# Designing a minibinder for a DUF2314 domain

The target, a DUF2314 domain-containing protein from Gemmataceae: MRRFAIPVLVLAVFMGCKKGSVKNVSADDSQMNAAIANARGSVNSFIAALQAPNPNRMDFGIKMAFTQGQHTEHMWLDDVTYDGKRFHGILKNQPEKVRNVRYGQRVFVAPSQISDWMYVENGKLVGGYTIRVLRDAMSPRERAEFDKSVSFRFD

The starting binder, 94 residues long: MKPKLYDFEIELPDGARYEANVVGGILSIQSAVDDDEEVYDEIEDLMEAIADDAIDELEKDDDDEKEFEVEFGGKTYKIRVTVKELDSTVTEHL

In silico complex, binder last:
Amino acid sequence: MRRFAIPVLVLAVFMGCKKGSVKNVSADDSQMNAAIANARGSVNSFIAALQAPNPNRMDFGIKMAFTQGQHTEHMWLDDVTYDGKRFHGILKNQPEKVRNVRYGQRVFVAPSQISDWMYVENGKLVGGYTIRVLRDAMSPRERAEFDKSVSFRFD
Amino acid sequence: MKPKLYDFEIELPDGARYEANVVGGILSIQSAVDDDEEVYDEIEDLMEAIADDAIDELEKDDDDEKEFEVEFGGKTYKIRVTVKELDSTVTEHL
Repeated sequence: MRRFAIPVLVLAVFMGCKKGSVKNVSADDSQMNAAIANARGSVNSFIAALQAPNPNRMDFGIKMAFTQGQHTEHMWLDDVTYDGKRFHGILKNQPEKVRNVRYGQRVFVAPSQISDWMYVENGKLVGGYTIRVLRDAMSPRERAEFDKSVSFRFD
Repeated sequence: MKPKLYDFEIELPDGARYEANVVGGILSIQSAVDDDEEVYDEIEDLMEAIADDAIDELEKDDDDEKEFEVEFGGKTYKIRVTVKELDSTVTEHL
């Protein structure tokens, strides 16, 4: 009487590590602080675009600061909606420093508390003030690699 | 001078716990609130009412933490505030 044991197949899922670009920046960086101020000062134009039906606009995003311990980490929210008081979004970056939030978590943020906003119109990035500062600081080779990694244009 | 983080752990009467902080005089609610907008509003209102006094009490005693029981809106909350210096380096995702 032969018994055949079914081998337990351990599925090793290859997780392609497509990590978004992350930079460490001084809290006193004047270009980044100006970019954050510009994003905050123009947030009503983002709200107007978010709330106006337009098939040429997509990929609405909000960036905000998360703080835990001695760390500050600015991360992007996707699936953004606005209820007249706060943005609601889904955290779409994997935290590297903070542990009080996780990828895919739903988050609320007031317009005054954002650090950036973006959307894509006809394939072109609108907003993304902090993205532009960080990209401008890249070497030509690093910038070319970054531009390949995103689905939008800057010009 | 390094900026200070005032971290608030807030316990509601039902035992639910939330986190808010104040950096540079700016309040931010940092924890998930289970998609419940009413709870977010409750925490924001509480923090606007008590954050400055809690920070003043913490700094008066030169302690790095203090605990309070606070009555607000007919409810009793347990508040724990701590202070830490933030790292001068910030992590930015593109």

The binder's last strand runs between target residues 23–25 and 72–74, while its first helix faces target Lys85, Arg86 and Phe108. Every structure and effect described here is computed, not measured. Each variant alters the incumbent, the best design so far.

## 1. Leu5Ala/Asp36Asn/His93Lys

Binder Leu5 rests on target Thr67, Asp36 grazes target Phe108, and His93, in the last strand, hydrogen-bonds to target Glu73. Do these changes leave predicted binding unchanged?

No, it goes up, giving a new incumbent. Lys93 forms a salt bridge with target Glu96, and binder Asp7 and Asn21 gain hydrogen bonds to the target backbone. Either gain could explain it; Ala5 and Asn36 make little contact.

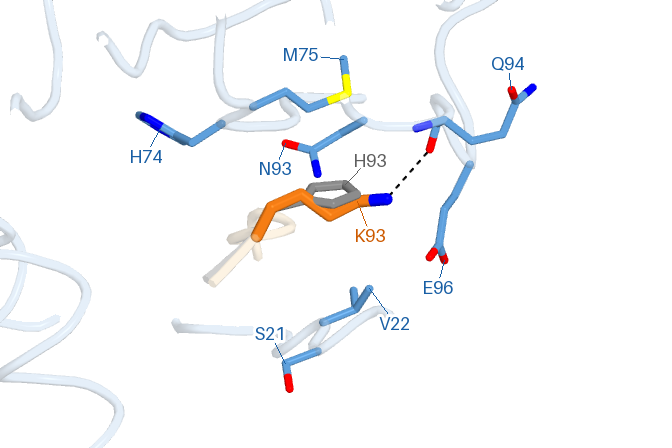
His93Lys near target Met75, Gln94 and Glu96, with the old side chain gray, the new one orange and target residues blue. Each close-up shows one of several predicted models, with close polar atoms joined by dashes; the discussion ignores those that don't recur across predictions.

## 2. Glu19Ala/Asp41Ala/Glu85Ala

Binder Glu19 brushes target Gln68 and Asn100, helical Asp41 pairs with target Arg86, and Glu85's backbone bonds to target Gln70. In what direction, if any, would three alanines move predicted binding?

Downward, so the incumbent stays. Ala85 keeps its backbone bond, but Ala41 cannot form a salt bridge, the likeliest cost.

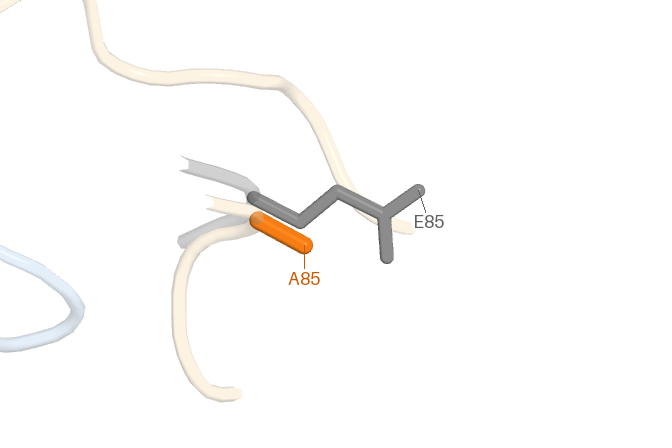
Glu85Ala, with no target residue close enough to draw.

## 3. Asp7Leu/Glu19Asp/Tyr40Phe

In the binder's first strand, Asp7 bonds to target Gly69's backbone. Glu19 makes only glancing contact, and Tyr40 lies against target Arg86 and Phe108. If we make these changes, do we lose predicted affinity?

No, it is roughly kept, as is the incumbent. Leu7 trades a hydrogen bond for packing, while Asp19 bonds to target Asn100, perhaps compensating. Phe40 preserves both contacts, suggesting the hydroxyl matters little.

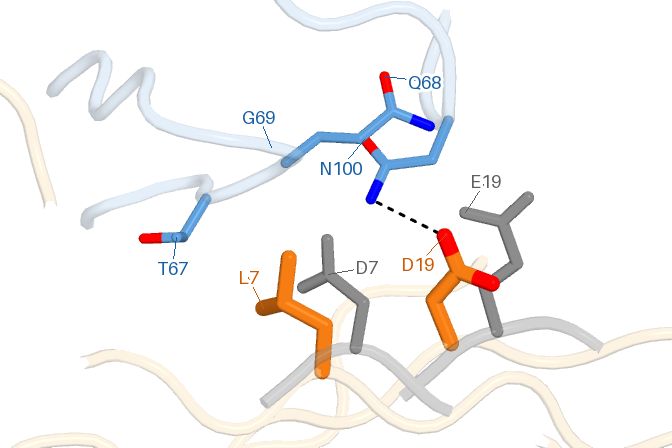
Asp7Leu and Glu19Asp beside target Gln68, Gly69 and Asn100.

## 4. Val90Ala/Glu92Ala

Both sit in the binder's last strand. Val90 contacts target Val25, Ala27, Thr72 and His74; Glu92 contacts target Val25, Met32 and His74 and pairs with Lys63. True or false: trimming both would favor predicted binding.

False; it is strongly disfavored, and we discard the variant. No reliable bound arrangement emerges. Alanine can still make backbone bonds, so the strand probably needs side-chain bulk too, at one position or both.

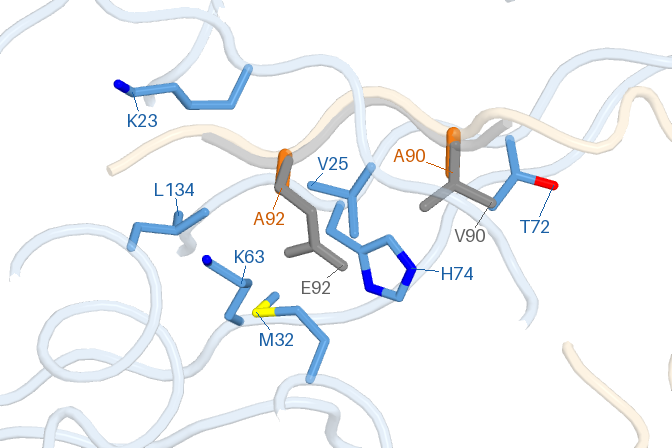
Val90Ala and Glu92Ala among target Val25, Met32, Lys63 and His74.

## 5. Ala32Gly/Ser88Thr

In two binder loops, Ala32 touches target Gln105 and Ser88 bonds backbone to backbone with target Ala27. Any predicted binding penalty?

Essentially none, and no bonus either, so the incumbent remains. Gly32 loses its contact, but binder Asp34 now meets target Gln105. Thr88 retains the backbone bond, which needs no particular side chain.

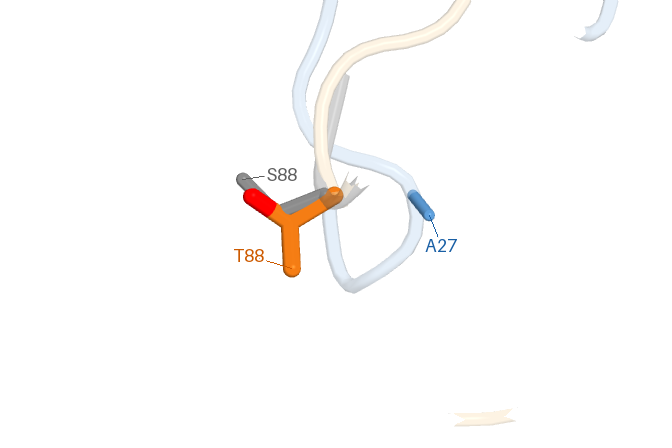
Ser88Thr next to target Ala27.

## 6. Gln30Val/Lys93Phe

In the binder's third strand, Gln30 hydrogen-bonds to target Ala65, Thr67, Asn100 and Gln105. Lys93 holds its salt bridge to target Glu96. Does replacing both with nonpolar residues leave predicted binding unchanged?

No, it rises, and this becomes the incumbent. Val30 simply rests on target Asn100, while Phe93 spreads across target Val22, Glu73, His74, Met75, Asn93 and Glu96. Nonpolar packing may outweigh polar bonds that compete with water, though neither change is isolated.

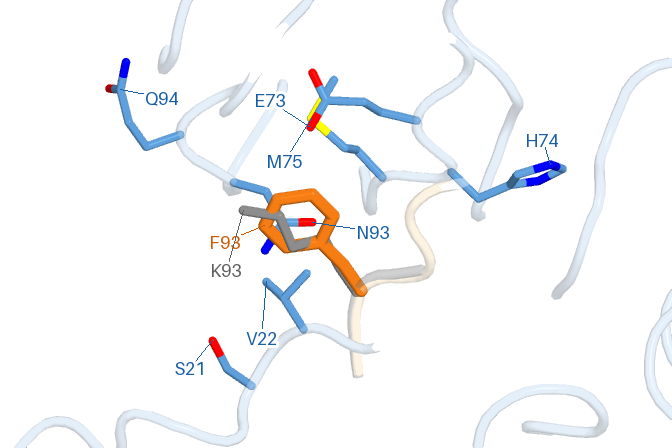
Lys93Phe amid target Val22, Glu73, His74 and Met75.

## 7. Glu19Phe/Ser88Asp

Binder Glu19, in the second strand, still only skims target Gln68 and Asn100; Ser88 holds target Ala27 through its backbone. Which way, if any, would predicted binding move?

Upward, and both changes are carried forward. Phe19 settles against target Asn100, while Asp88 keeps the same backbone bond. The ring's broader surface is the more visible explanation, but the charge could contribute.

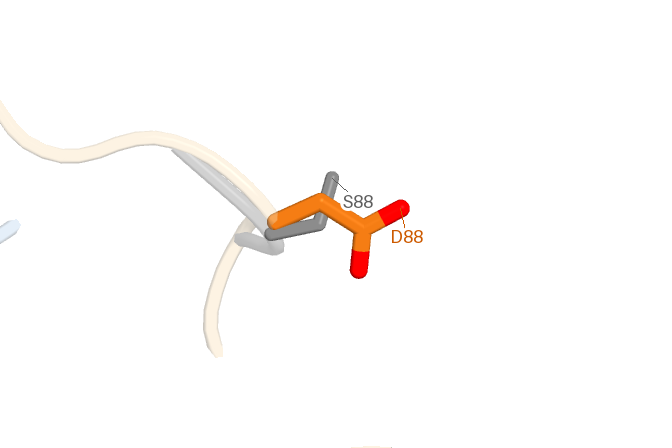
Ser88Asp, with no target residue near enough to show.

## 8. Pro3Lys/Glu92Tyr

Binder Pro3 has no lasting target contact. Glu92 pairs with target Lys63 and lies against Val25, Met32, His74 and Leu134. If we make these changes, does predicted affinity fall?

No, it holds about level, and the incumbent stands. Tyr92 gives up target Lys63 and Leu134 but reaches Ile36 and hydrogen-bonds to His74, plausibly an even trade. Lys3 makes no steady contact.

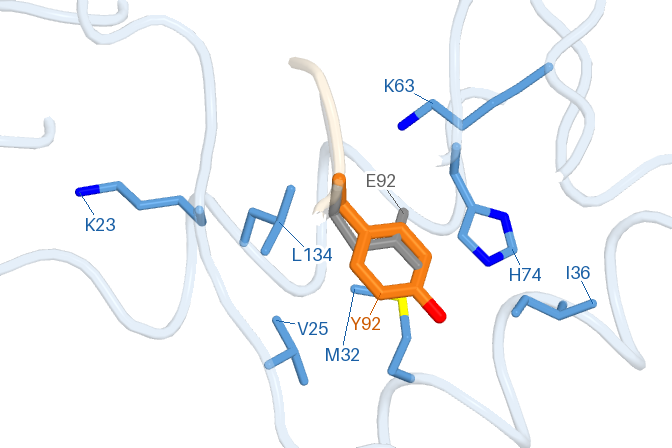
Glu92Tyr among target Met32, Ile36, Lys63 and His74.

## 9. Ala5Ser/Lys84His/Glu92Tyr

Binder Ala5 grazes target Thr67 and Gly69, Lys84 in the fifth strand touches target Gly69 and Gln70, and Glu92 still pairs with target Lys63. True or false: this combination would favor predicted binding.

True, and it becomes the incumbent. Tyr92 repeats its contacts from variant 8, Ser5 remains peripheral, and His84 touches only target Gly69. The accompanying changes may make the difference, but the contacts do not clearly show how.

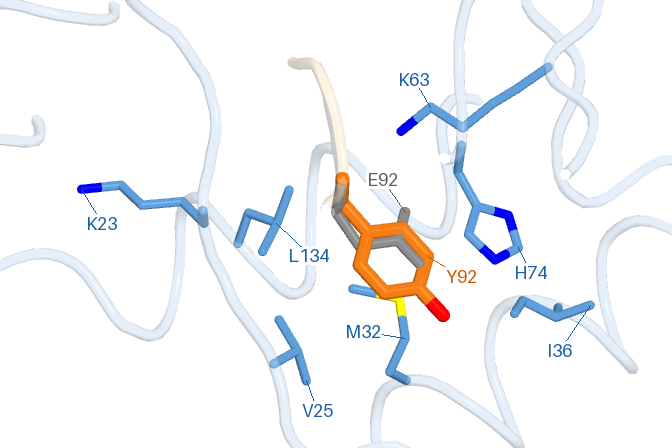
Glu92Tyr beside target Val25, Met32, Ile36 and His74.

## 10. Asp34Glu/Leu86Phe

Binder Asp34 makes no steady contact, while Leu86, in the loop before the last strand, leans on target Gln70. Any predicted penalty from enlarging both?

Yes, a penalty, so neither is kept. Glu34 stays unengaged. Phe86 adds contacts with target His71 and Thr72, but binder Asn21, Asp87 and Phe93 each lose a hydrogen bond. The ring may nudge its neighbors out of position.

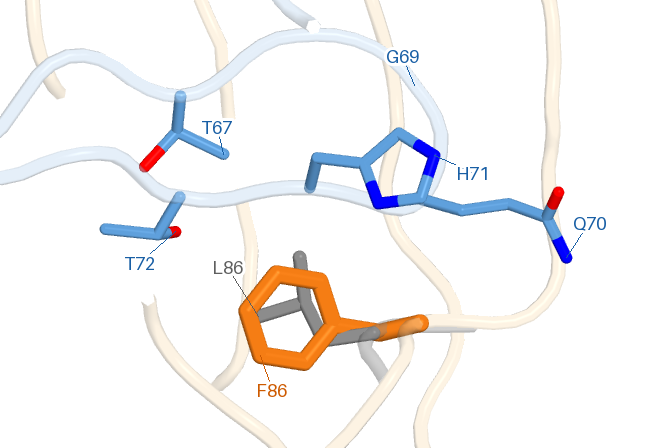
Leu86Phe against target Gln70, His71 and Thr72.

## 11. Asp7Glu/Val23Pro

Binder Asp7 bonds to target Gly69's backbone, and Val23, in the second strand, scarcely reaches target Thr67. Do these changes leave predicted binding as it is?

No, it goes down, and we keep the incumbent. Glu7 loses the bond, but so did Leu7 in variant 3 without a net cost. That casts suspicion on Pro23, since proline lacks the backbone NH that strands use for pairing.

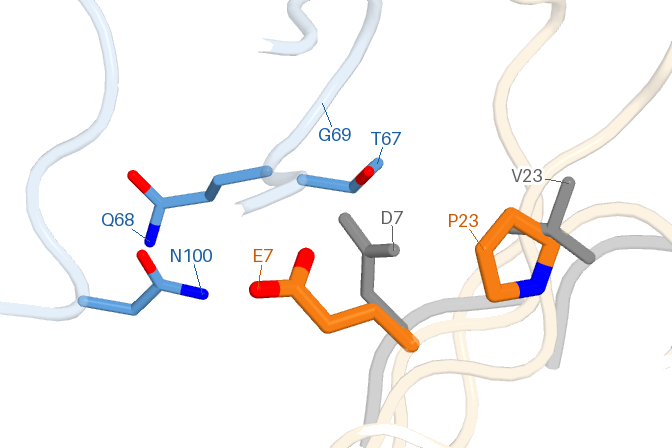
Asp7Glu and Val23Pro near target Thr67, Gln68 and Gly69.

## 12. Glu37Leu/Phe93Asn

In the binder's first helix, Glu37 touches target Phe108 and sits near the like-charged Asp83. Phe93 covers target Val22, Met75, Asn93 and Glu96. In what direction, if any, would predicted binding shift?

It stays about put, and the incumbent remains. Leu37 keeps the packing without the charge repulsion. Binder Asn93 covers less surface but hydrogen-bonds to target His74 and Asn93, so gains and losses may cancel.

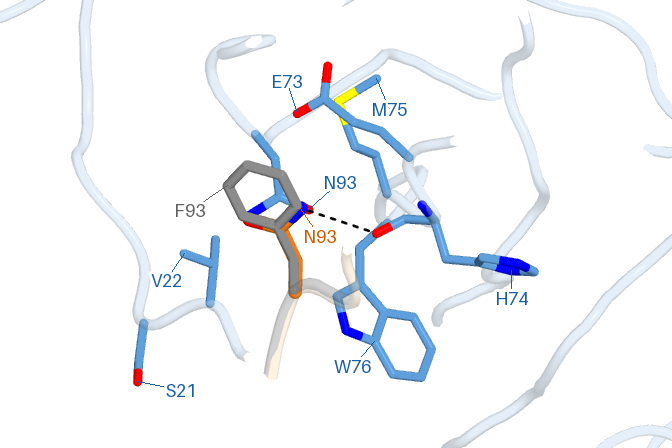
Phe93Asn near target His74, Met75 and Asn93.

## 13. Tyr40Arg/Glu44Arg/Leu86Phe

On that helix, Tyr40 lies against target Arg86 and Phe108, and Glu44 pairs with target Lys85 and Arg86. Binder Leu86 touches target Gln70. If we make these changes, do we lose predicted affinity?

Yes, it falls sharply, and the variant is dropped. No dependable complex is predicted. Phe86 accompanied a milder loss in variant 10, so two arginines facing a positive patch probably add substantial harm.

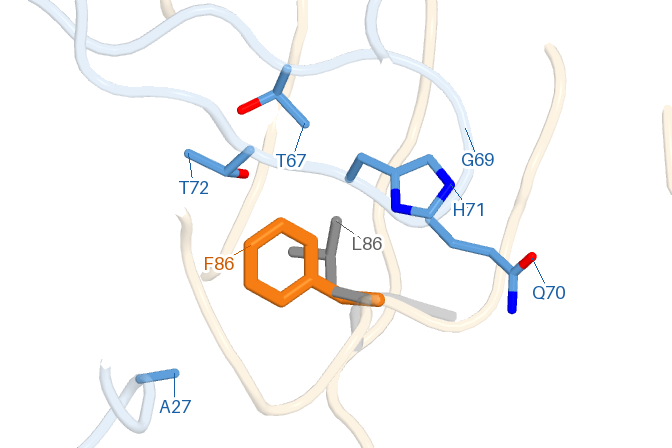
Leu86Phe alongside target Gly69, Gln70, His71 and Thr72.

## 14. Tyr92Phe/Phe93Leu

Binder Tyr92 hydrogen-bonds to target His74, and Phe93 spans target Val22, Met75, Asn93 and Glu96. True or false: this pair would favor predicted binding.

False; it is disfavored, and the incumbent stays. Phe92 keeps its packing but lacks the hydroxyl for that bond. Leu93 no longer reaches target Glu96 and, unlike asparagine, offers no side-chain hydrogen bonds in exchange. Either loss could be responsible.

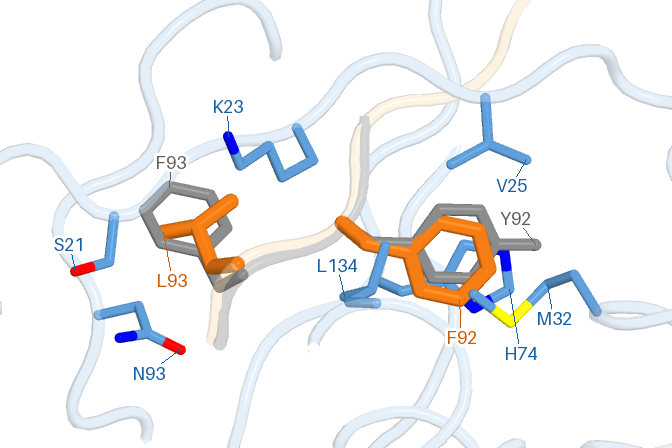
Tyr92Phe and Phe93Leu near target Val25, Met32, His74 and Asn93.

## 15. Asn21Gln/Leu27Asp

In the binder's second and third strands, Asn21 bonds to target Thr67's backbone, and Leu27's backbone bonds to target Gln113. Any predicted penalty here?

Yes, a large one, and neither change is adopted. Gln21 still touches target Thr67 but loses the bond, perhaps through its extra length. Asp27 loses steady contact; aspartate suits strands poorly and may disturb the local backbone.

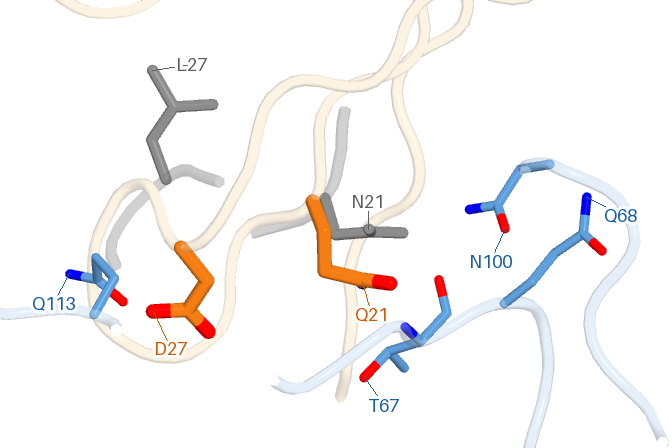
Asn21Gln and Leu27Asp near target Thr67, Gln68, Asn100 and Gln113.

## What this target wants

The best design is variant 9: MKPKSYDFEIELPDGARYFANVVGGILSIVSAVDDNEEVYDEIEDLMEAIADDAIDELEKDDDDEKEFEVEFGGKTYKIRVTVHELDDTVTYFL

It carries Leu5Ser/Glu19Phe/Gln30Val/Asp36Asn/Lys84His/Ser88Asp/Glu92Tyr/His93Phe and is predicted to bind far better than the start, with a confidently modelled interface.

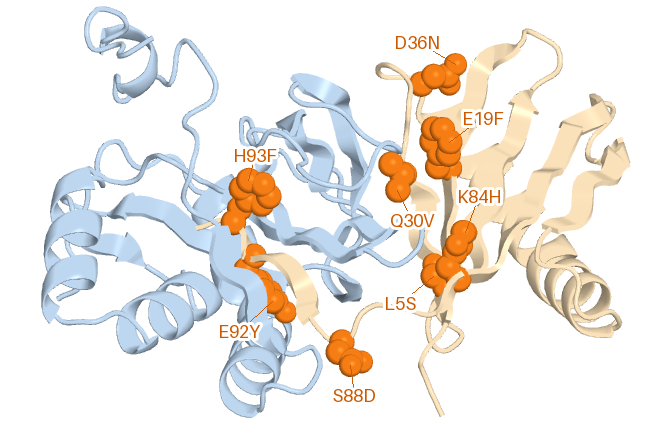
The final complex, target pale blue and binder pale orange, with side chains that differ from the start as orange spheres.

Because changes came in groups, single-position preferences remain inferences. The predictions favor a last strand that pairs with the target backbone and packs closely: Val90, Tyr92 with its bond to target His74, and Phe93 over target Val22 and Met75, though asparagine there appears tolerable. On the first helix, they favor an aromatic at binder position 40 and acids at 41 and 44, facing target Lys85 and Arg86. Elsewhere on the binder, they favor Phe19, Asn21, Leu27 and Val30, while position 88 accepts several small side chains.

They disfavor designs that trim binder positions 90 and 92 to alanine, turn arginines toward the target's positive patch, or place phenylalanine at 86, proline at 23, or glutamine at 21 together with aspartate at 27.